User: How does a binder get a grip on a patch made largely of small or greasy side chains? The site is on Ribonuclease VapC, and the binder is a nanobody.

Target sequence: MLYLLDTNSYIYLLSGTYPSLASRVAASDAGSIGMSAIVFAELAIGSANGKLPPIDVIDDILAATPLIAFDEVAARAYARVPFRRARFDRLLAAHALSIGAVVVTNNEADFADVPGLKIENWTKA

Starting nanobody: QVQLVESGGALVQPGGSLRLSCAASGFTERPLFDRWYRQAPGKEREWVAGMFVPVGVTSYEDSVKGRFTISRDDARNTVYLQMNSLKPEDTAVYYCNVLTKRDYWGQGTQVTVSS

Computed backbone of the complex, before any changes:
Amino acid sequence: MLYLLDTNSYIYLLSGTYPSLASRVAASDAGSIGMSAIVFAELAIGSANGKLPPIDVIDDILAATPLIAFDEVAARAYARVPFRRARFDRLLAAHALSIGAVVVTNNEADFADVPGLKIENWTKA
Amino acid sequence: QVQLVESGGALVQPGGSLRLSCAASGFTERPLFDRWYRQAPGKEREWVAGMFVPVGVTSYEDSVKGRFTISRDDARNTVYLQMNSLKPEDTAVYYCNVLTKRDYWGQGTQVTVSS
């Protein structure tokens, strides 16, 4: 099963705020967690604006974690995601649908309106 | 050639302590996780503890929380598992694992907790 963590999940992982999230990530099989290019873009904007995590930590993650391109299949899947104001979560949902991935999020309500999307919350024990 | 060599497994009495070591060599990629797994007889291998290397965040399986501690000595490229308050159910072969883009495994070290 392939998992895509949302941006906040990476922030929580890197801060250690939720032990259950850290445990689930640490116990995961090689290659089972990928980083969406959408999440990378959001993290990179944050870093460019002086927010944590710094870009070198993000680059360390990418050295060992697949960066998943947002391609034509993902772009077409975006039409099936219910419209909201342009938000990174809408693009992430489309990306996950396009590759059959599970979105890992602590904000399940932000994704609950997306038909066919699998969602897991690893901040809950 | 990547190598992970565990050591420190022994026979101990319940309530005792052990420190396992995992010496790593030959890596050309940065680790994402340093991890410990264990496999008891007749059971599947299970994750025990991990360290997210970029920031040093540690995590533990529920049954070992408060008793086991993972740590790393970067200068020696060695990962440790300090195991305290050992119980008979901790008896297993303990495996070191390093995750980069792929998993690397050691050969294991036997820990036996018996009165």

Model: The site offers helices bearing alanine, leucine, valine and isoleucine, with neighbouring loops and a few serines and aspartates. A binder has to cover the nonpolar surface while leaving buried polar groups with partners. All structures and binding effects here are computed, with a model scoring the interface, and none is measured. Numbering is sequential along each chain and follows no antibody scheme. Each mutant is built on and compared with the working design, the best so far.

User: Binder V57, in CDR2, rests against target G16. What does V57→R do?

Model: The mutant ranks far worse, and the model cannot place it reliably. A long, charged arginine may be hard to accommodate beside a glycine, which offers no side chain to pair with.

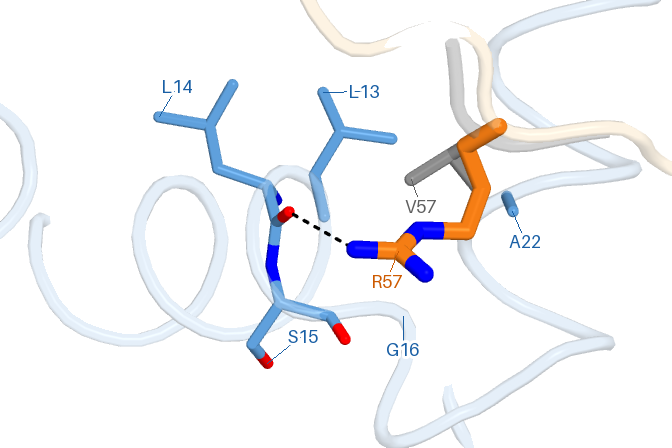
Binder V57→R near target L13, L14, S15, G16 and A22, with the old side chain gray, the new one orange and target residues blue. Here and below, any dashes link polar atoms that lie close in one sampled model; the text follows the consensus of the predictions, so the two can differ.

User: What about R30→P, L99→M and D103→P together? Binder R30 forms a salt bridge with target D60, while L99 lies against target A30 and D103 grazes it.

Model: This combination is far inferior by the score, with no dependable binding geometry. Proline cannot keep the salt bridge, and the prolines may distort CDR1 and CDR3, but the substitutions cannot be judged separately.

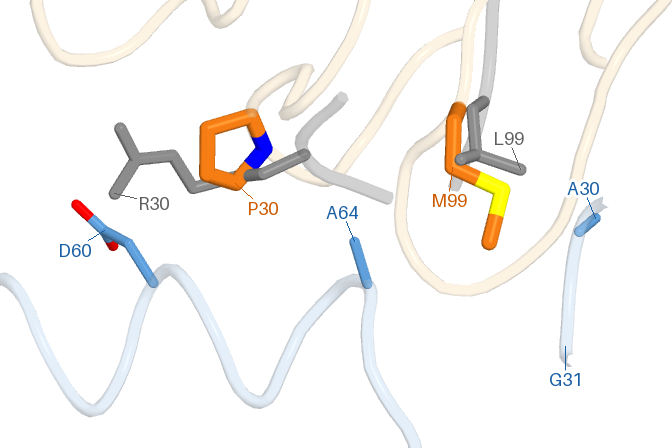
Binder L99→M and R30→P near target A30, G31, D60 and A64.

User: Binder V55 in CDR2 touches target L14 and the target's own V57. How does V55→T fare?

Model: It ranks worse. Threonine keeps L14 but loses target V57, and binder P54 loses its contact with target D60. The shape is nearly unchanged, so the likely cost is putting a hydroxyl among nonpolar neighbours.

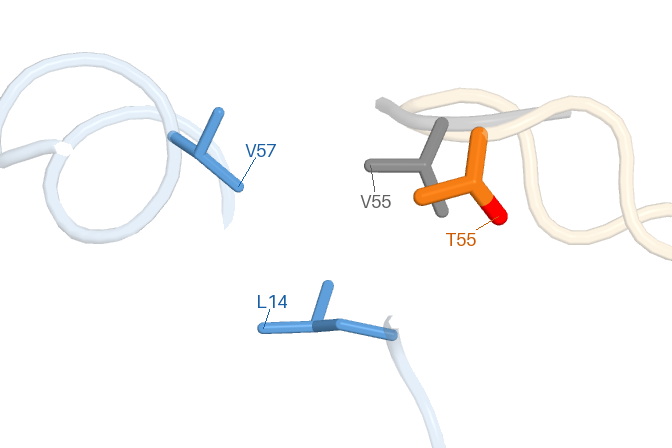
Binder V55→T beside target L14 and V57.

User: Take P54→A, L99→K and D103→A. Binder P54 meets target D60, L99 meets target A30, and D103 brushes that alanine.

Model: By the score, the mutant is far inferior, and its position on the target is uncertain. Removing proline might loosen CDR2, and lysine brings charge to a nonpolar contact, though neither effect is isolated.

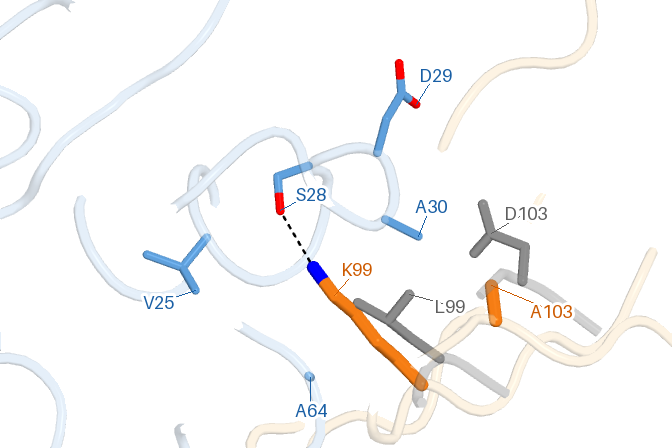
Binder L99→K and D103→A near target V25, S28, D29, A30 and A64.

User: Binder R35 hydrogen-bonds to the backbone of target A26 and S28. What happens with R35→I?

Model: It ranks far worse, and no reliable complex emerges. Isoleucine's side chain cannot donate hydrogen bonds, so the backbone where this target helix ends would presumably lose its partner.

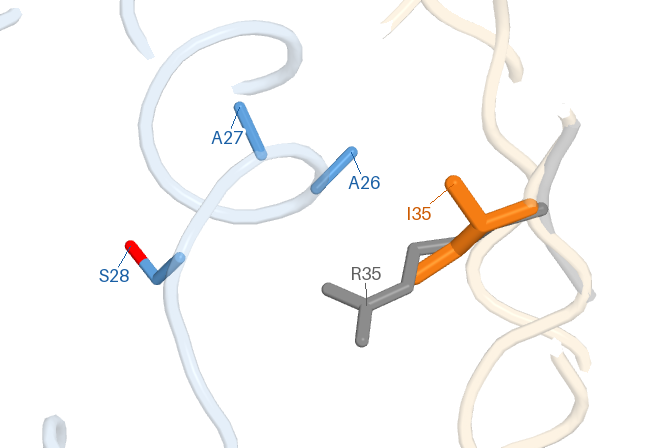
Binder R35→I, laid onto the earlier design's pose, beside target A26, A27 and S28.

User: And R35→K, facing that same backbone?

Model: Lysine is also far inferior by the score, with no trustworthy placement. Positive charge alone appears insufficient. Arginine's flat guanidinium group can bridge neighbouring carbonyls in a way that lysine's shorter, single-amine side chain may not.

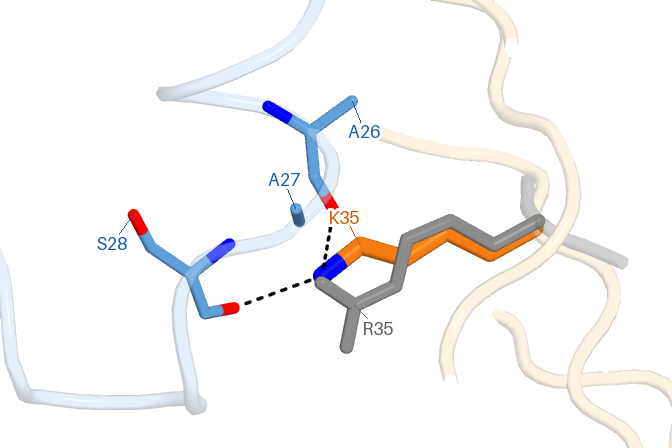
Binder R35→K beside target A26, A27 and S28.

User: Suppose R35→F comes with F52→W and K101→L. Besides R35's backbone bonds, binder F52 sits against target L13, L14 and I61, and K101 skims target A30, A63 and A64.

Model: The mutant ranks far worse and cannot be docked with confidence. Losing arginine could be enough, given the single substitutions at 35, so this says little about the other positions.

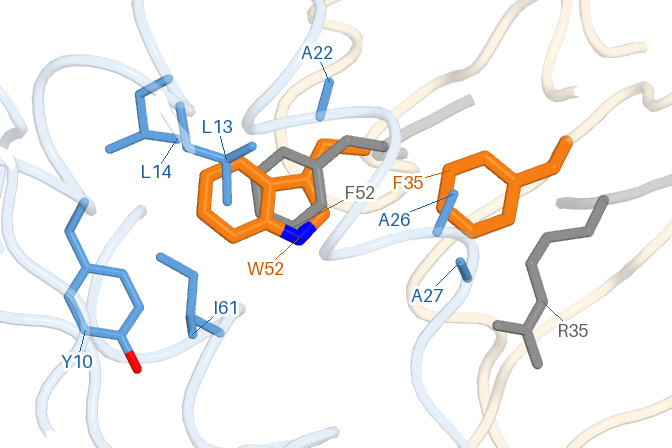
Binder F52→W and R35→F near target Y10, L13, L14, A22, A26, A27 and I61.

User: Binder S59 nestles against target A22 and S23. How about S59→Q?

Model: Glutamine is far inferior by the score, and the model settles on no convincing arrangement. Serine lies close to the target helix, so a longer side chain probably lacks room.

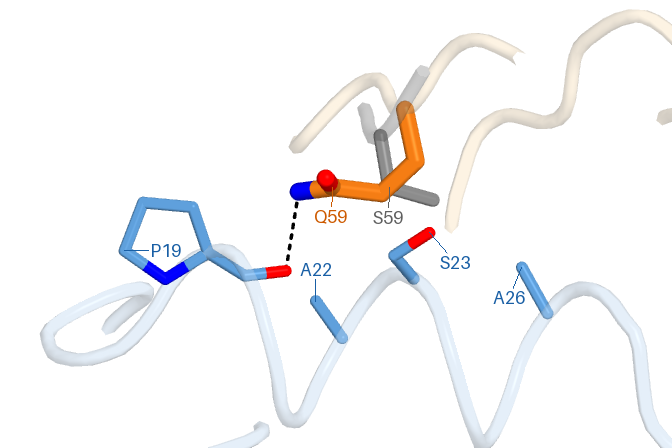
Binder S59→Q near target P19, A22, S23 and A26.

User: What of R30→A, S59→G and L99→F? The old binder residues contact target D60, target A22 and S23, and target A30, respectively.

Model: Together they rank far worse, leaving the binding mode unresolved. The salt bridge and serine's side chain are both removed, and either could matter. Phenylalanine's own effect is unknown.

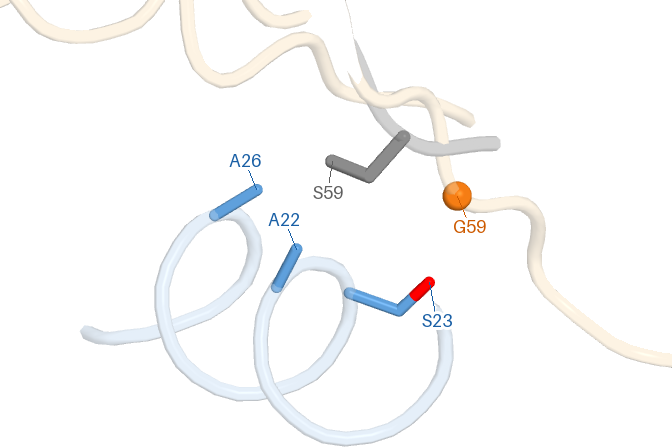
Binder S59→G beside target A22, S23 and A26.

User: Binder R102 in CDR3 only glances off target A30. What does R102→N do?

Model: It ranks about the same, so the starting sequence remains the working design. Asparagine makes no lasting target contact, which suggests that this arginine contributes little.

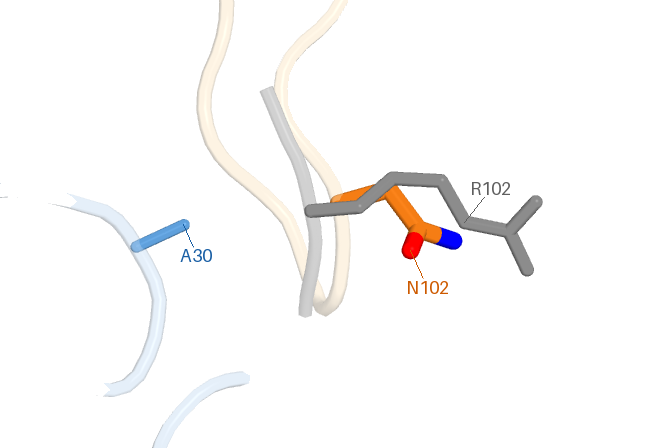
Binder R102→N near target A30.

User: Consider R30→K, L99→W and K101→R. Binder R30 pairs with target D60, L99 touches target A30, and K101 lightly meets target A30, A63 and A64.

Model: This mutant is superior by the score and becomes the working design, carrying all three substitutions forward. K30 keeps the salt bridge and also lies against D60. W99 covers target S28 and A30 and hydrogen-bonds to the backbone of A64, while R101 just grazes A63 and A64.

Elsewhere, binder W47 and D103 gain hydrogen bonds to the backbone of target A26 and A30, respectively. However, D103 now sits near the like-charged target D29, and binder V55 loses target V57. Tryptophan's broad ring and hydrogen-bond donor offer a plausible explanation for the gain, but the credit belongs to the set.

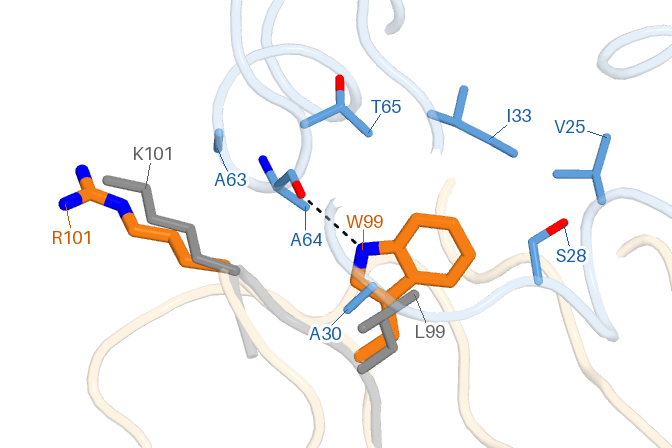
Binder L99→W and K101→R near target V25, S28, A30, I33, A63, A64 and T65.

User: Binder F33 in CDR1 covers target V25 and A26. What comes of F33→V?

Model: It ranks far worse. Valine reaches only A26. Binder F52 picks up target V25 and binder V57 picks up target A22, but close packing is lost between binder K30, L32 and W47 and target D60, I61 and S23, respectively. The aromatic ring probably fills space that keeps the surrounding contacts aligned.

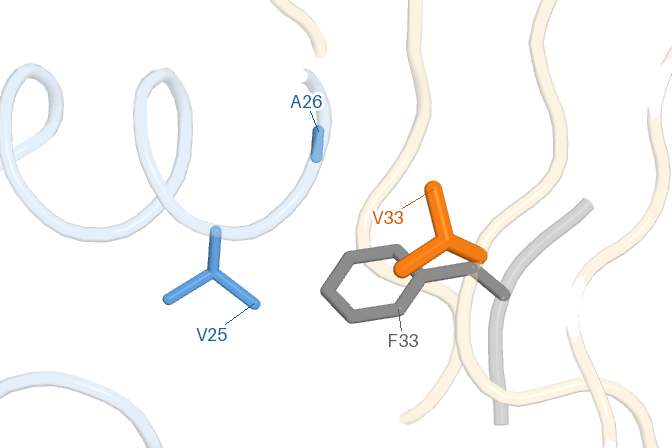
Binder F33→V beside target V25 and A26.

User: How do V57→Y, T100→F and R102→M fare together? Binder V57 lies on target G16, while T100 and R102 hardly reach target A64 and A30, respectively.

Model: The score marks this mutant as far inferior. Y57 touches target G16 and A22, F100 meets A63 and A64, and M102 stays marginal. Binder R101 gains packing and a backbone hydrogen bond with target A64, but binder K30 packs less closely on target D60 and F52 loses I61. The added bulk may shift the nanobody, though the contacts do not clearly explain so large a drop.

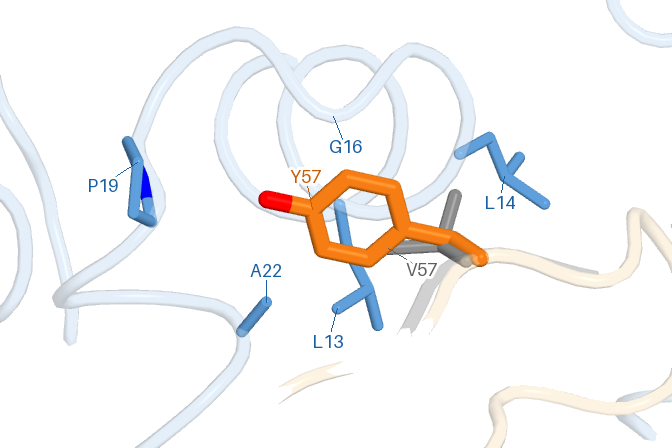
Binder V57→Y near target L13, L14, G16, P19 and A22.

User: And T100→M alone, where the binder's threonine skims target A64?

Model: It is about level by the score and is not kept. Methionine also just skims A64. Binder W99 gains target I33, and R101 gains packing and a backbone hydrogen bond with A64, so extra contacts need not improve predicted binding.

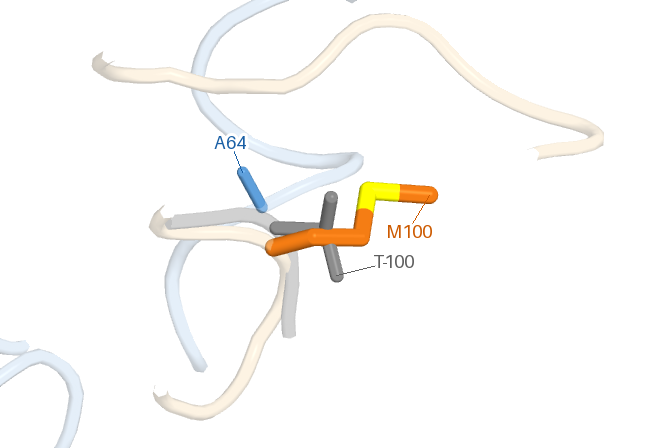
Binder T100→M near target A64.

User: What about L32→S, G50→P and T100→D? Binder L32 fits against target I61 and A64, while G50 and T100 brush target A26 and A64, respectively.

Model: This mutant ranks far worse, with no credible placement. Serine gives up nonpolar surface, proline may strain the start of CDR2, and aspartate brings charge near alanine. Any of these could be responsible.

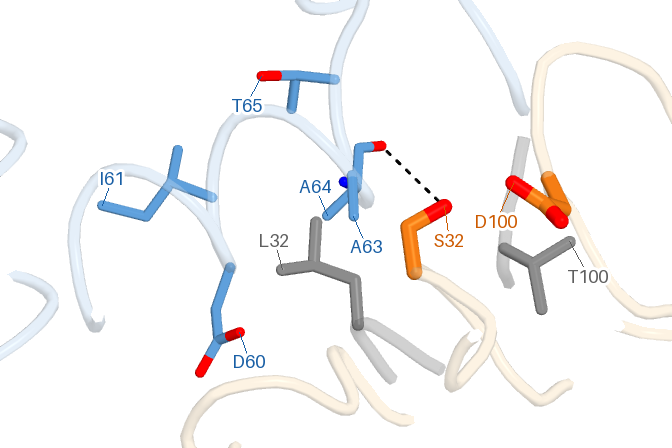
Binder L32→S and T100→D near target D60, I61, A63, A64 and T65.

User: Binder F52 contacts target L13, L14 and I61. What does F52→L do?

Model: Leucine ranks better and joins the working design. It keeps L13 and L14 while giving up I61. A smaller, flexible hydrophobic side chain may fit those leucines more comfortably, but the contacts alone do not account for the gain.

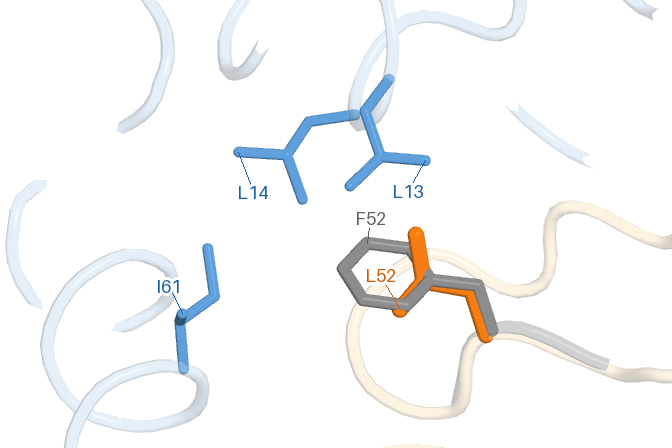
Binder F52→L beside target L13, L14 and I61.

User: Take P54→D, V55→F and S59→N. Binder P54 touches target D60, V55 touches target L14 and V57, and S59 touches target A22 and S23.

Model: The combination is far inferior by the score, and the model finds no firm pose. Aspartate could repel D60, while phenylalanine and asparagine could crowd their sites. Their individual effects remain unknown.

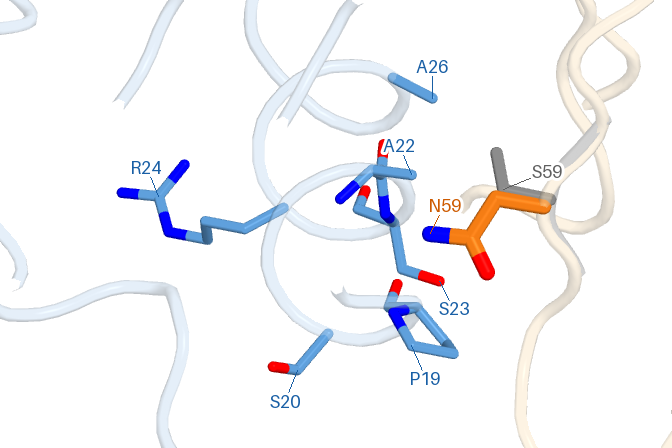
Binder S59→N, laid onto the earlier design's pose, near target P19, S20, A22, S23, R24 and A26.

User: How does R35→N fare, given the binder arginine's bonds to the backbone of target A26 and S28?

Model: It ranks far worse. Asparagine keeps the bond to A26 but misses S28. Binder Y37 gains a bond to the backbone of target A27, yet W47 loses its bond to A26, and W99 loses both its S28 contact and its A64 bond. As with the other replacements here, arginine's reach and hydrogen-bond geometry seem hard to reproduce.

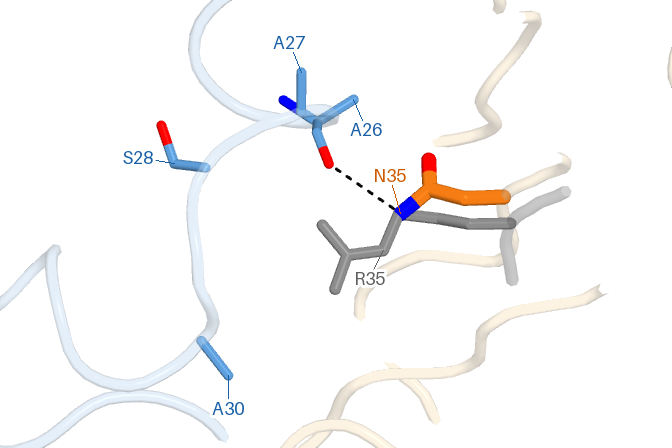
Binder R35→N near target A26, A27, S28 and A30.

User: Which design comes out on top, and what does this target want?

Model: The best carries R30→K, F52→L, L99→W and K101→R. It ranks far better than the start, and its interface is predicted with confidence.

Final nanobody: QVQLVESGGALVQPGGSLRLSCAASGFTEKPLFDRWYRQAPGKEREWVAGMLVPVGVTSYEDSVKGRFTISRDDARNTVYLQMNSLKPEDTAVYYCNVWTRRDYWGQGTQVTVSS

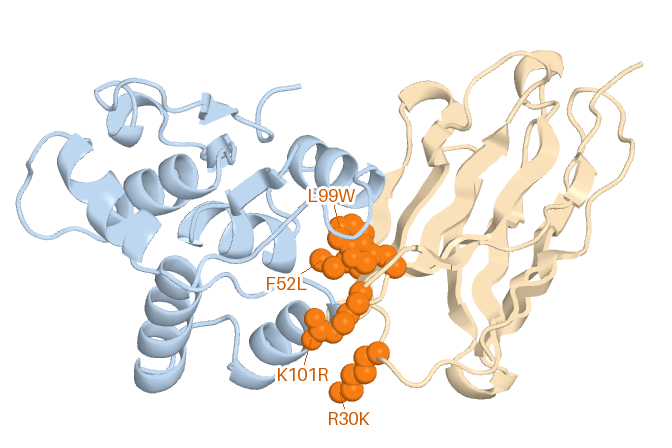
The whole final complex, with the target pale blue, the binder pale orange and side chains that differ from the start as orange spheres.

The predictions favor arginine at binder 35, bonding to the backbone of target A26 and S28, and phenylalanine at 33, covering target V25 and A26. Around target L13, L14 and G16, they favor modest nonpolar side chains: leucine at binder 52 and valine at 55 and 57. Serine suits binder 59, against target A22 and S23. Binder L32, W47 and P54 also contact the target, though none is tested alone.

Binder K30, W99 and R101 are favored as a set. In the final model, K30 pairs with target D60, W99 spans target S28 and A30 and bonds to the backbone of A64, and R101 bonds to the backbone of target L62 and A63. Binder positions 100 and 102 appear more tolerant.

The predictions argue against replacing binder R35, even with lysine, and against shrinking F33 to valine, adding a hydroxyl at 55, or putting long polar side chains at 57 or 59.